# A nanobody against a threonine-bearing loop of a DUF3303 protein

A threonine in a surface loop, just after a pair of prolines, marks the site where a nanobody is modelled on its target, a DUF3303 domain-containing protein from Pseudomonadota. All structures and binding effects described here are computed, not measured.

Target sequence: MLFIVSWSISSANRNSAIERFLKTGGAPPTGVKMLGRWHAVGGASGFGVAEASDPAAIQKWVLEWSDLMTMEVQAALTDEQIAPLLAAAVGKQ

Starting nanobody: EVQLVESGGGLVQPGGSLRLSCAASGFTISDYYMAWFRQAPGKEREFVAESQDEGYTIYGASVVGRFTMSRDDSKNTVYLQMNSLRAEDTAVYYCAARDADGYSSDYDYWGQGTLVTVSS

Structure prediction before any mutation:
Amino acid sequence: MLFIVSWSISSANRNSAIERFLKTGGAPPTGVKMLGRWHAVGGASGFGVAEASDPAAIQKWVLEWSDLMTMEVQAALTDEQIAPLLAAAVGKQ
Amino acid sequence: EVQLVESGGGLVQPGGSLRLSCAASGFTISDYYMAWFRQAPGKEREFVAESQDEGYTIYGASVVGRFTMSRDDSKNTVYLQMNSLRAEDTAVYYCAARDADGYSSDYDYWGQGTLVTVSS
Repeated sequence: MLFIVSWSISSANRNSAIERFLKTGGAPPTGVKMLGRWHAVGGASGFGVAEASDPAAIQKWVLEWSDLMTMEVQAALTDEQIAPLLAAAVGKQ
Repeated sequence: EVQLVESGGGLVQPGGSLRLSCAASGFTISDYYMAWFRQAPGKEREFVAESQDEGYTIYGASVVGRFTMSRDDSKNTVYLQMNSLRAEDTAVYYCAARDADGYSSDYDYWGQGTLVTVSS
């Protein structure tokens, strides 16, 4: 199951978030496979794509960071997963 | 009796290269996320790299583009190829492992470390 994970950091927490990132690499818990991670220019936000079979692993990742930043999680579909749903939606007109 | 044994540390000049090895015994590395950390004197331990299953690797911001982690499951060993070394890379380098099962953020096993000194 794919997830889009995005974050934002307040200026008050910037240094603490940088320090934890340098210490931990921002590595997620086991059970979470990071497929990519991007940092927005400006340094206050970013997003990544992750795969996990259990959303509890994603929630644990969020909880490791929620003291320093706001994280949002969205379940995501590939083109292959969404295509039949889209076809069915317009075919029922 | 799980053991992680690092080797390959030594003295190297700036701009040079070094390859570290970490031999694991008492468990199979294919069941683990394998990682490298480093600690310079008087500083906190810093993340260097972690190999997730199937080849995805996370790199620390200070080493990305210069260091490459790899694994050889047939030898139960992971490697750290360190290129373009700088004085600030001087540290004791530790191998670590965490079980791929469960939702672990802590490392179960640590090696004793190998010293890398980058000096002219």

Numbering is sequential along each chain, not by an antibody scheme. At the outset, the binder's CDR1 and CDR3 surround that threonine, T30, and CDR3 also reaches the target helix bearing K60 and E64. CDR2 meets the target strand at K33 and M34, while the framework lies along target residues L22 to G25.

## The T30 loop and the neighbouring helix

The Y33R form of the binder is predicted to grip the target more tightly. In CDR1, tyrosine simply rests against target T30. Arginine keeps that contact and hydrogen-bonds to the backbone of P29 and V32, while binder G102 gains a backbone bond to target G31. A long hydrogen-bond donor plausibly suits the loop's exposed carbonyls. This becomes the working design, the best so far and the basis for further changes.

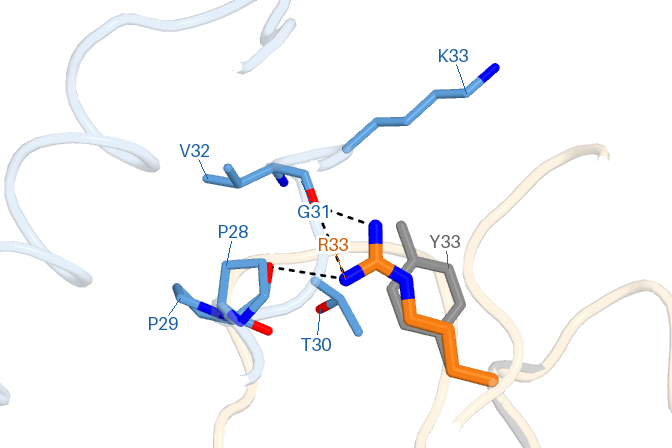
Y33R beside target P29, T30 and V32, with the old side chain gray, the new one orange and target residues blue. Only one of the repeated predictions is pictured each time, with dashes for its possible hydrogen bonds; the description keeps to bonds found in a majority of the models.

When it comes to R33S, R98V and Y103E together, predicted binding gets far worse, and no reliable pose emerges. The shorter residues probably cannot replace the arginines' bonds to the loop backbone, and glutamate would put an acid near target D54, which binder Y103 hydrogen-bonds.

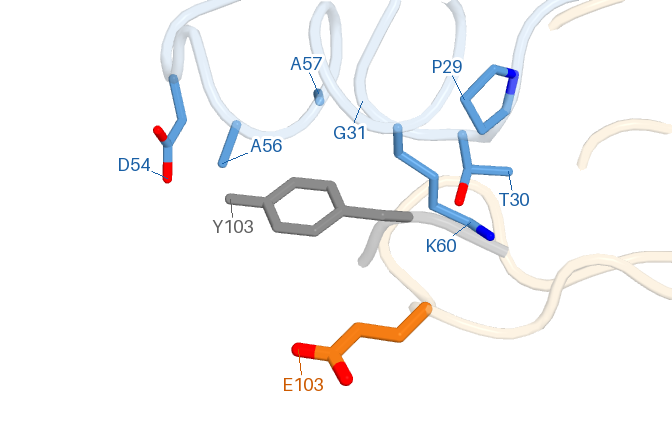
Y103E laid onto the earlier pose, near target D54, A57 and K60.

The R98I, G102S and Y103W variant is expected to bind far worse. Its placement is uncertain, but isoleucine cannot make arginine's bond to the target P28 backbone, and the other CDR3 changes add bulk beside T30 and the helix. Any of these could contribute.

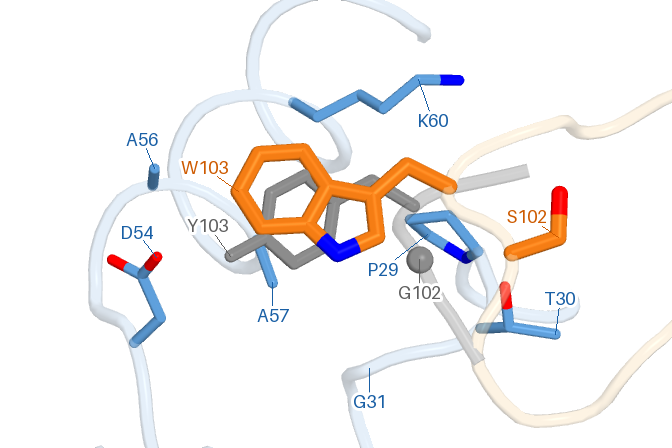
Y103W and G102S near target T30, G31, D54 and K60.

## The strand and the loop's flanks

Per the model, E50Y with Q52Y probably lowers affinity. Both CDR2 residues previously only graze the target. Y50 now bonds to the backbone of target L22 and K23, and Y52 lies against A27 and P28. The pose shifts, however, and binder R33 trades P29, T30 and V32 for A27, P28 and E64, apparently a poor exchange.

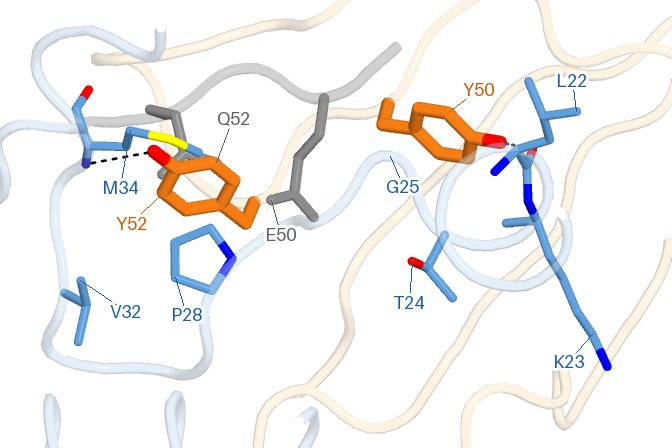
E50Y and Q52Y near target L22, K23, P28 and M34.

With E54W and D99N, the binder's modelled grip is much looser. The original residues only brush target K33 and T30, respectively, and the variant has no dependable pose, so the contacts do not explain the loss.

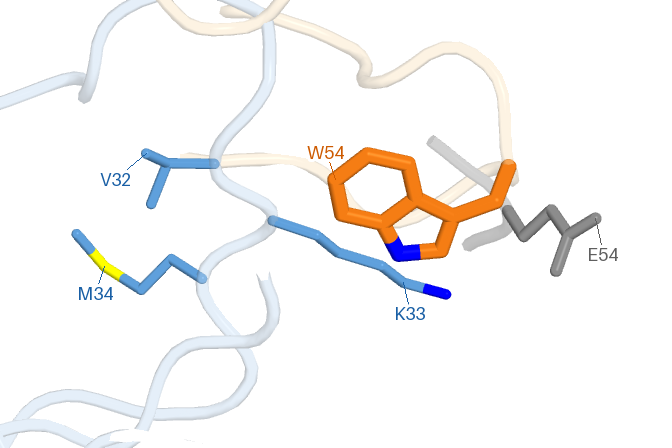
E54W overlaid on the earlier pose, beside target V32, K33 and M34.

For R33H with R98E, computed binding gets far worse, and the complex is poorly defined. Both arginines donate hydrogen bonds to the target loop's backbone. Histidine has less reach, and glutamate would likely be unwelcome among carbonyl oxygens.

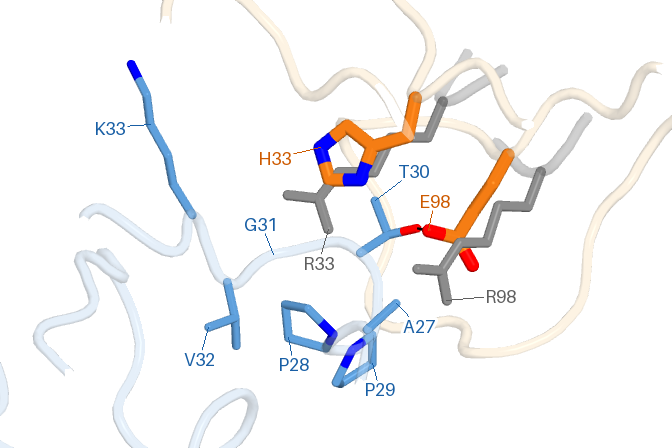
R33H and R98E beside target P28, P29, T30 and V32.

The R33L, D53S and R98Y variant is predicted to bind far worse and cannot be placed with confidence. Binder D53 has little contact with target K33 to lose, so the arginines are the likelier cause: leucine and tyrosine offer packing surface but cannot reproduce their bonding.

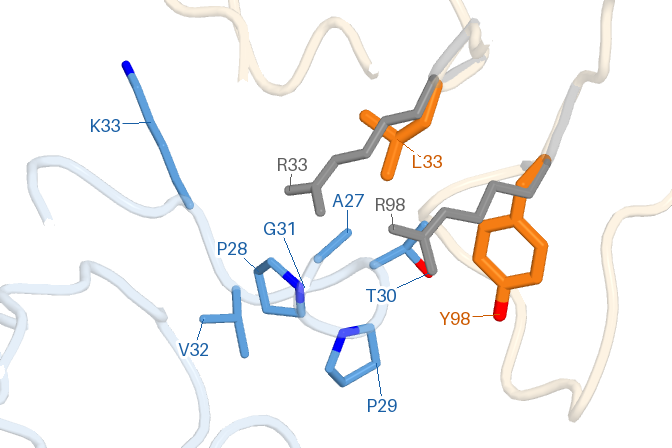
R33L and R98Y on the earlier pose, along target P28 to V32.

According to the model, E50D, S104Q and S105L together probably lower affinity sharply. Beforehand, binder E50 skims target A27, S104 bonds to T30 through the backbone, and S105 bonds to E64. Larger residues may crowd this part of CDR3, though no trustworthy pose confirms it.

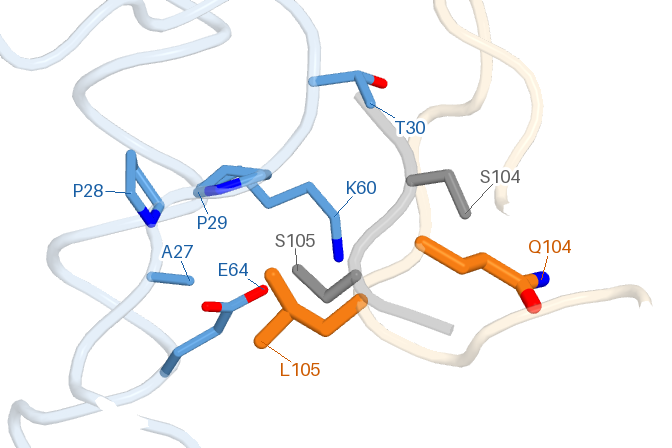
S104Q and S105L on the earlier pose, near target T30, K60 and E64.

The Y56S, R98G and Y103A form is expected to hold the target far less tightly, and its pose is unresolved. It strips large side chains from the target's strand (M34 to G36), loop (P28, T30) and helix (A57, K60) at once, so the loss cannot be assigned to one position.

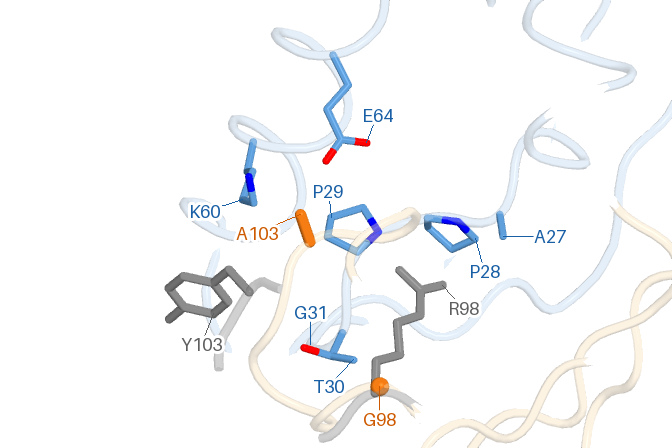
Y103A and R98G on the earlier pose, near target P28, T30 and K60.

As for Q52L, R98G and D101A, predicted binding gets much worse, with no settled pose. In the working design, Q52 lightly touches the target strand, R98 bonds to P28, and D101 has a backbone bond to T30. Losing arginine is a plausible cause, but it is not isolated.

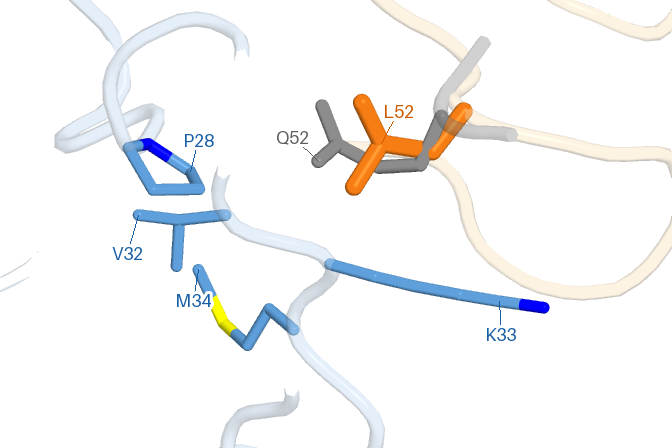
Q52L near target P28, V32, K33 and M34.

## The surface around A27 and M34

The I58Q variant is computed to bind far worse. In CDR2, isoleucine sits against target A27 and M34. Glutamine keeps both contacts and adds a bond to the G25 backbone, while binder Y56 loses touch with target G36. The new bond seemingly does not repay the cost of placing an amide on a nonpolar patch.

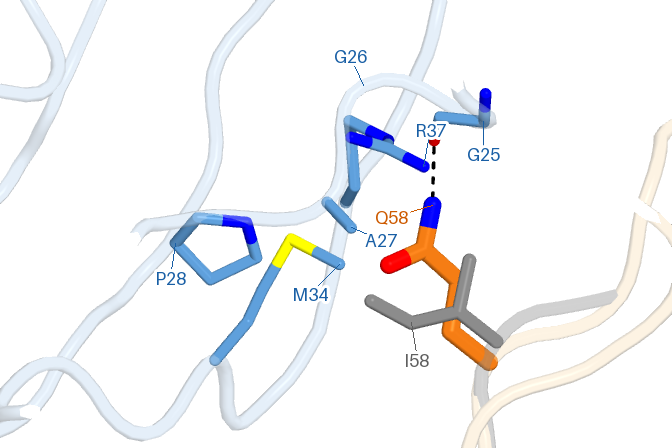
I58Q beside target G25, A27 and M34.

Per the model, I58F probably lowers affinity greatly. Phenylalanine extends the contact from target A27 and M34 to P28 and R37, but binder F47 loses its backbone bond to L22, and binder Y56 leaves L35. The ring may be too bulky for its neighbours to stay seated.

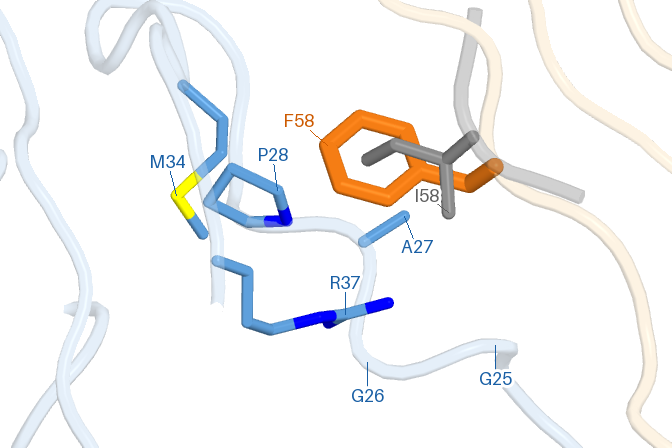
I58F among target A27, P28, M34 and R37.

The Y56S and S105A form is predicted to grip more tightly. Serine gives up tyrosine's packing along target M34 to G36, and alanine gives up the hydrogen bond to E64. Elsewhere, binder F47 gains contact with target A27, and binder D101 loses its bond to T30. These contacts do not readily explain the gain, and neither change can be credited alone. Both enter the working design.

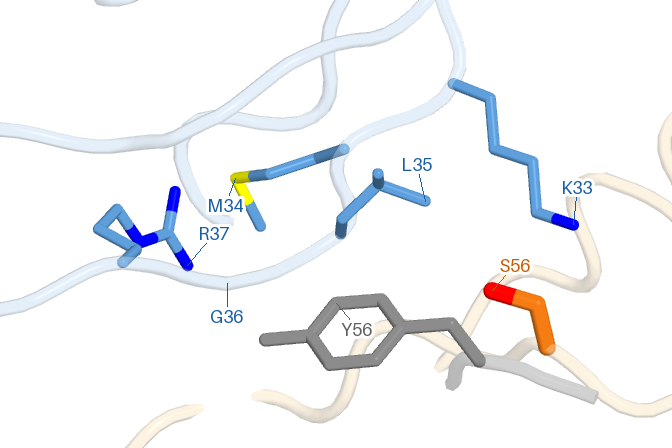
Y56S beside target K33, M34, L35 and G36.

## From the strand across the loop to the helix

With R33Y and Q52F, modelled binding gets far worse, leaving no credible pose. The reversion removes the arginine that bonds to target P29 and V32. Phenylalanine also cannot make the bond that binder Q52 now forms with the M34 backbone.

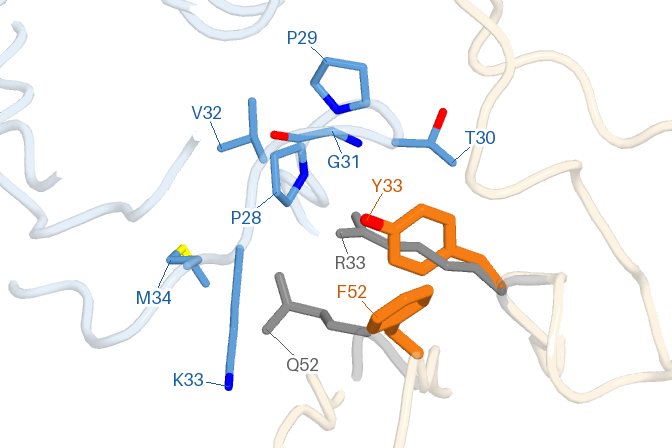
R33Y and Q52F on the earlier pose, near target P29, V32 and M34.

The S56H variant is expected to bind far worse. Serine scarcely meets target K33 and M34. A ring may fit poorly there, but histidine's placement is too uncertain to show why.

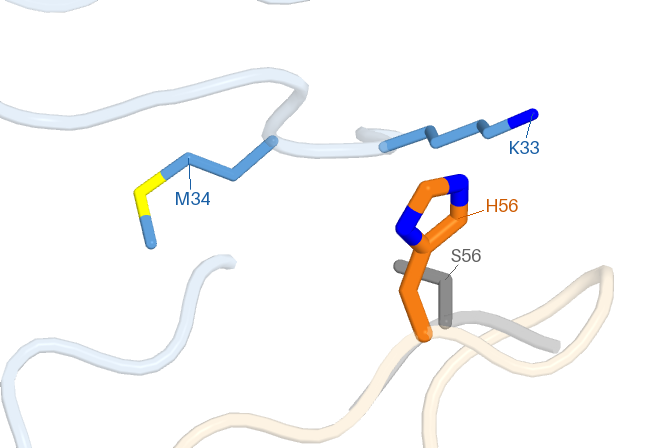
S56H beside target K33 and M34.

The model indicates that S56N probably lowers affinity. Unlike serine, asparagine presses against target K33 and bonds to the M34 backbone. The added contacts do not explain the decline, although shedding water from an amide may cost more than they return.

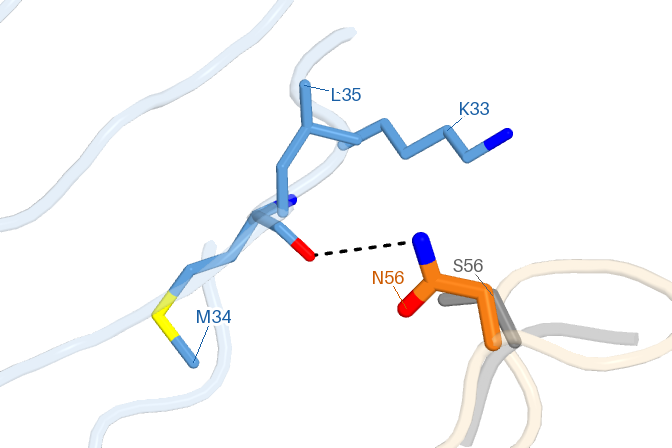
S56N beside target K33, M34 and L35.

The R33H form has a much weaker predicted grip and no clear pose. This change isolates position 33, and suggests that histidine lacks the reach or charge with which arginine engages the backbone of target P29 and V32.

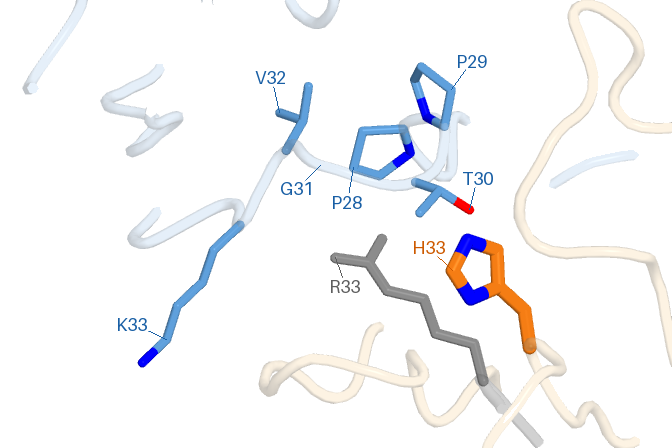
R33H beside target P29, T30 and V32.

When it comes to D53N with R98G, computed binding gets far worse, and the binder's position is indeterminate. The pair removes a negative charge beside target K33 and the side chain that holds P28 and T30. Either loss could matter.

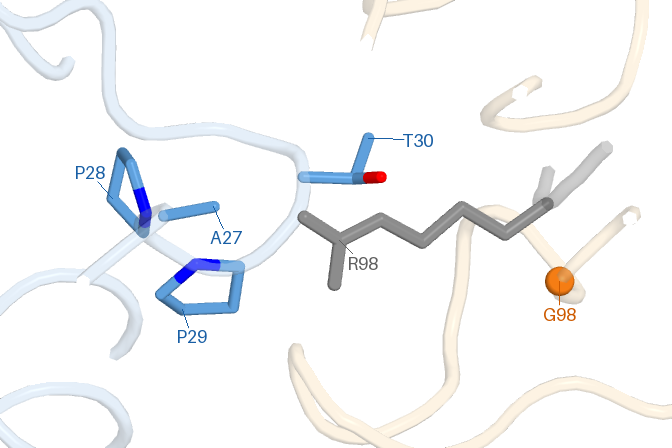
R98G beside target A27, P28, P29 and T30.

The D99H, A100Q and Y103I variant is predicted to bind better. Isoleucine gives up tyrosine's hydrogen bonds, including that to target D54, but keeps contact with A57 and K60 and adds A56. H99 loses aspartate's backbone bond to T30, Q100 remains as peripheral as alanine, and binder D53 gains a salt bridge with target K33. Nonpolar packing on the helix may help, though no change is isolated. All three are kept.

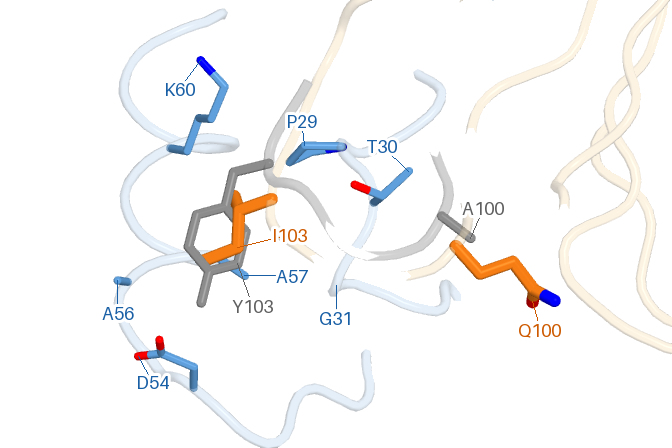
Y103I and A100Q near target T30, G31, A56, A57 and K60.

## The interface as a whole

The best design carries Y33R, Y56S, D99H, A100Q, Y103I and S105A. Its predicted binding is far better than that of the starting nanobody, and its interface is modelled with moderate confidence.

Final sequence: EVQLVESGGGLVQPGGSLRLSCAASGFTISDYRMAWFRQAPGKEREFVAESQDEGSTIYGASVVGRFTMSRDDSKNTVYLQMNSLRAEDTAVYYCAARHQDGISADYDYWGQGTLVTVSS

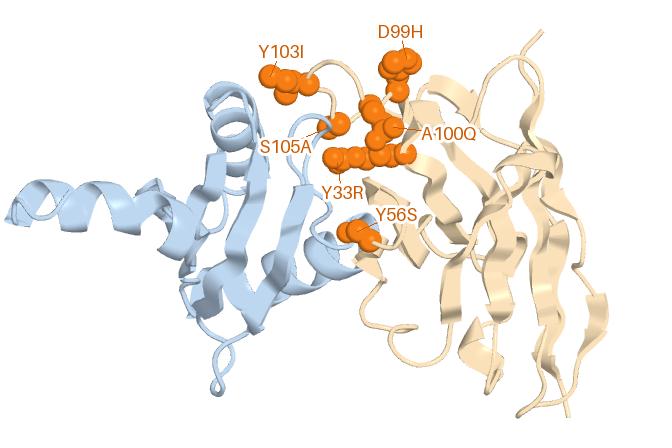
The final complex, with the target pale blue, the binder pale orange and side chains that differ from the start as orange spheres.

The predictions favor a binder that engages the backbone of the T30 loop, with arginines at 33 and 98 supported by backbone bonds at G102 and S104. The evidence is direct for R33, whereas R98 is only ever replaced alongside other residues. Around this core, the favored design has I58 on target A27 and M34, Q52 bonded to the M34 backbone, and acidic E44 and D53 paired with target K23 and K33. Framework F47 and A61, which like E44 are never varied, cover the target from F21 to A27.

In combination, the predictions also favor small residues at 56 and 105 and an aliphatic side chain at 103 against the helix. They disfavor replacing the arginines, putting an amide or a ring at 58, enlarging S56, and introducing tyrosines at 50 and 52 together, where new contacts come at the expense of the hold on the loop.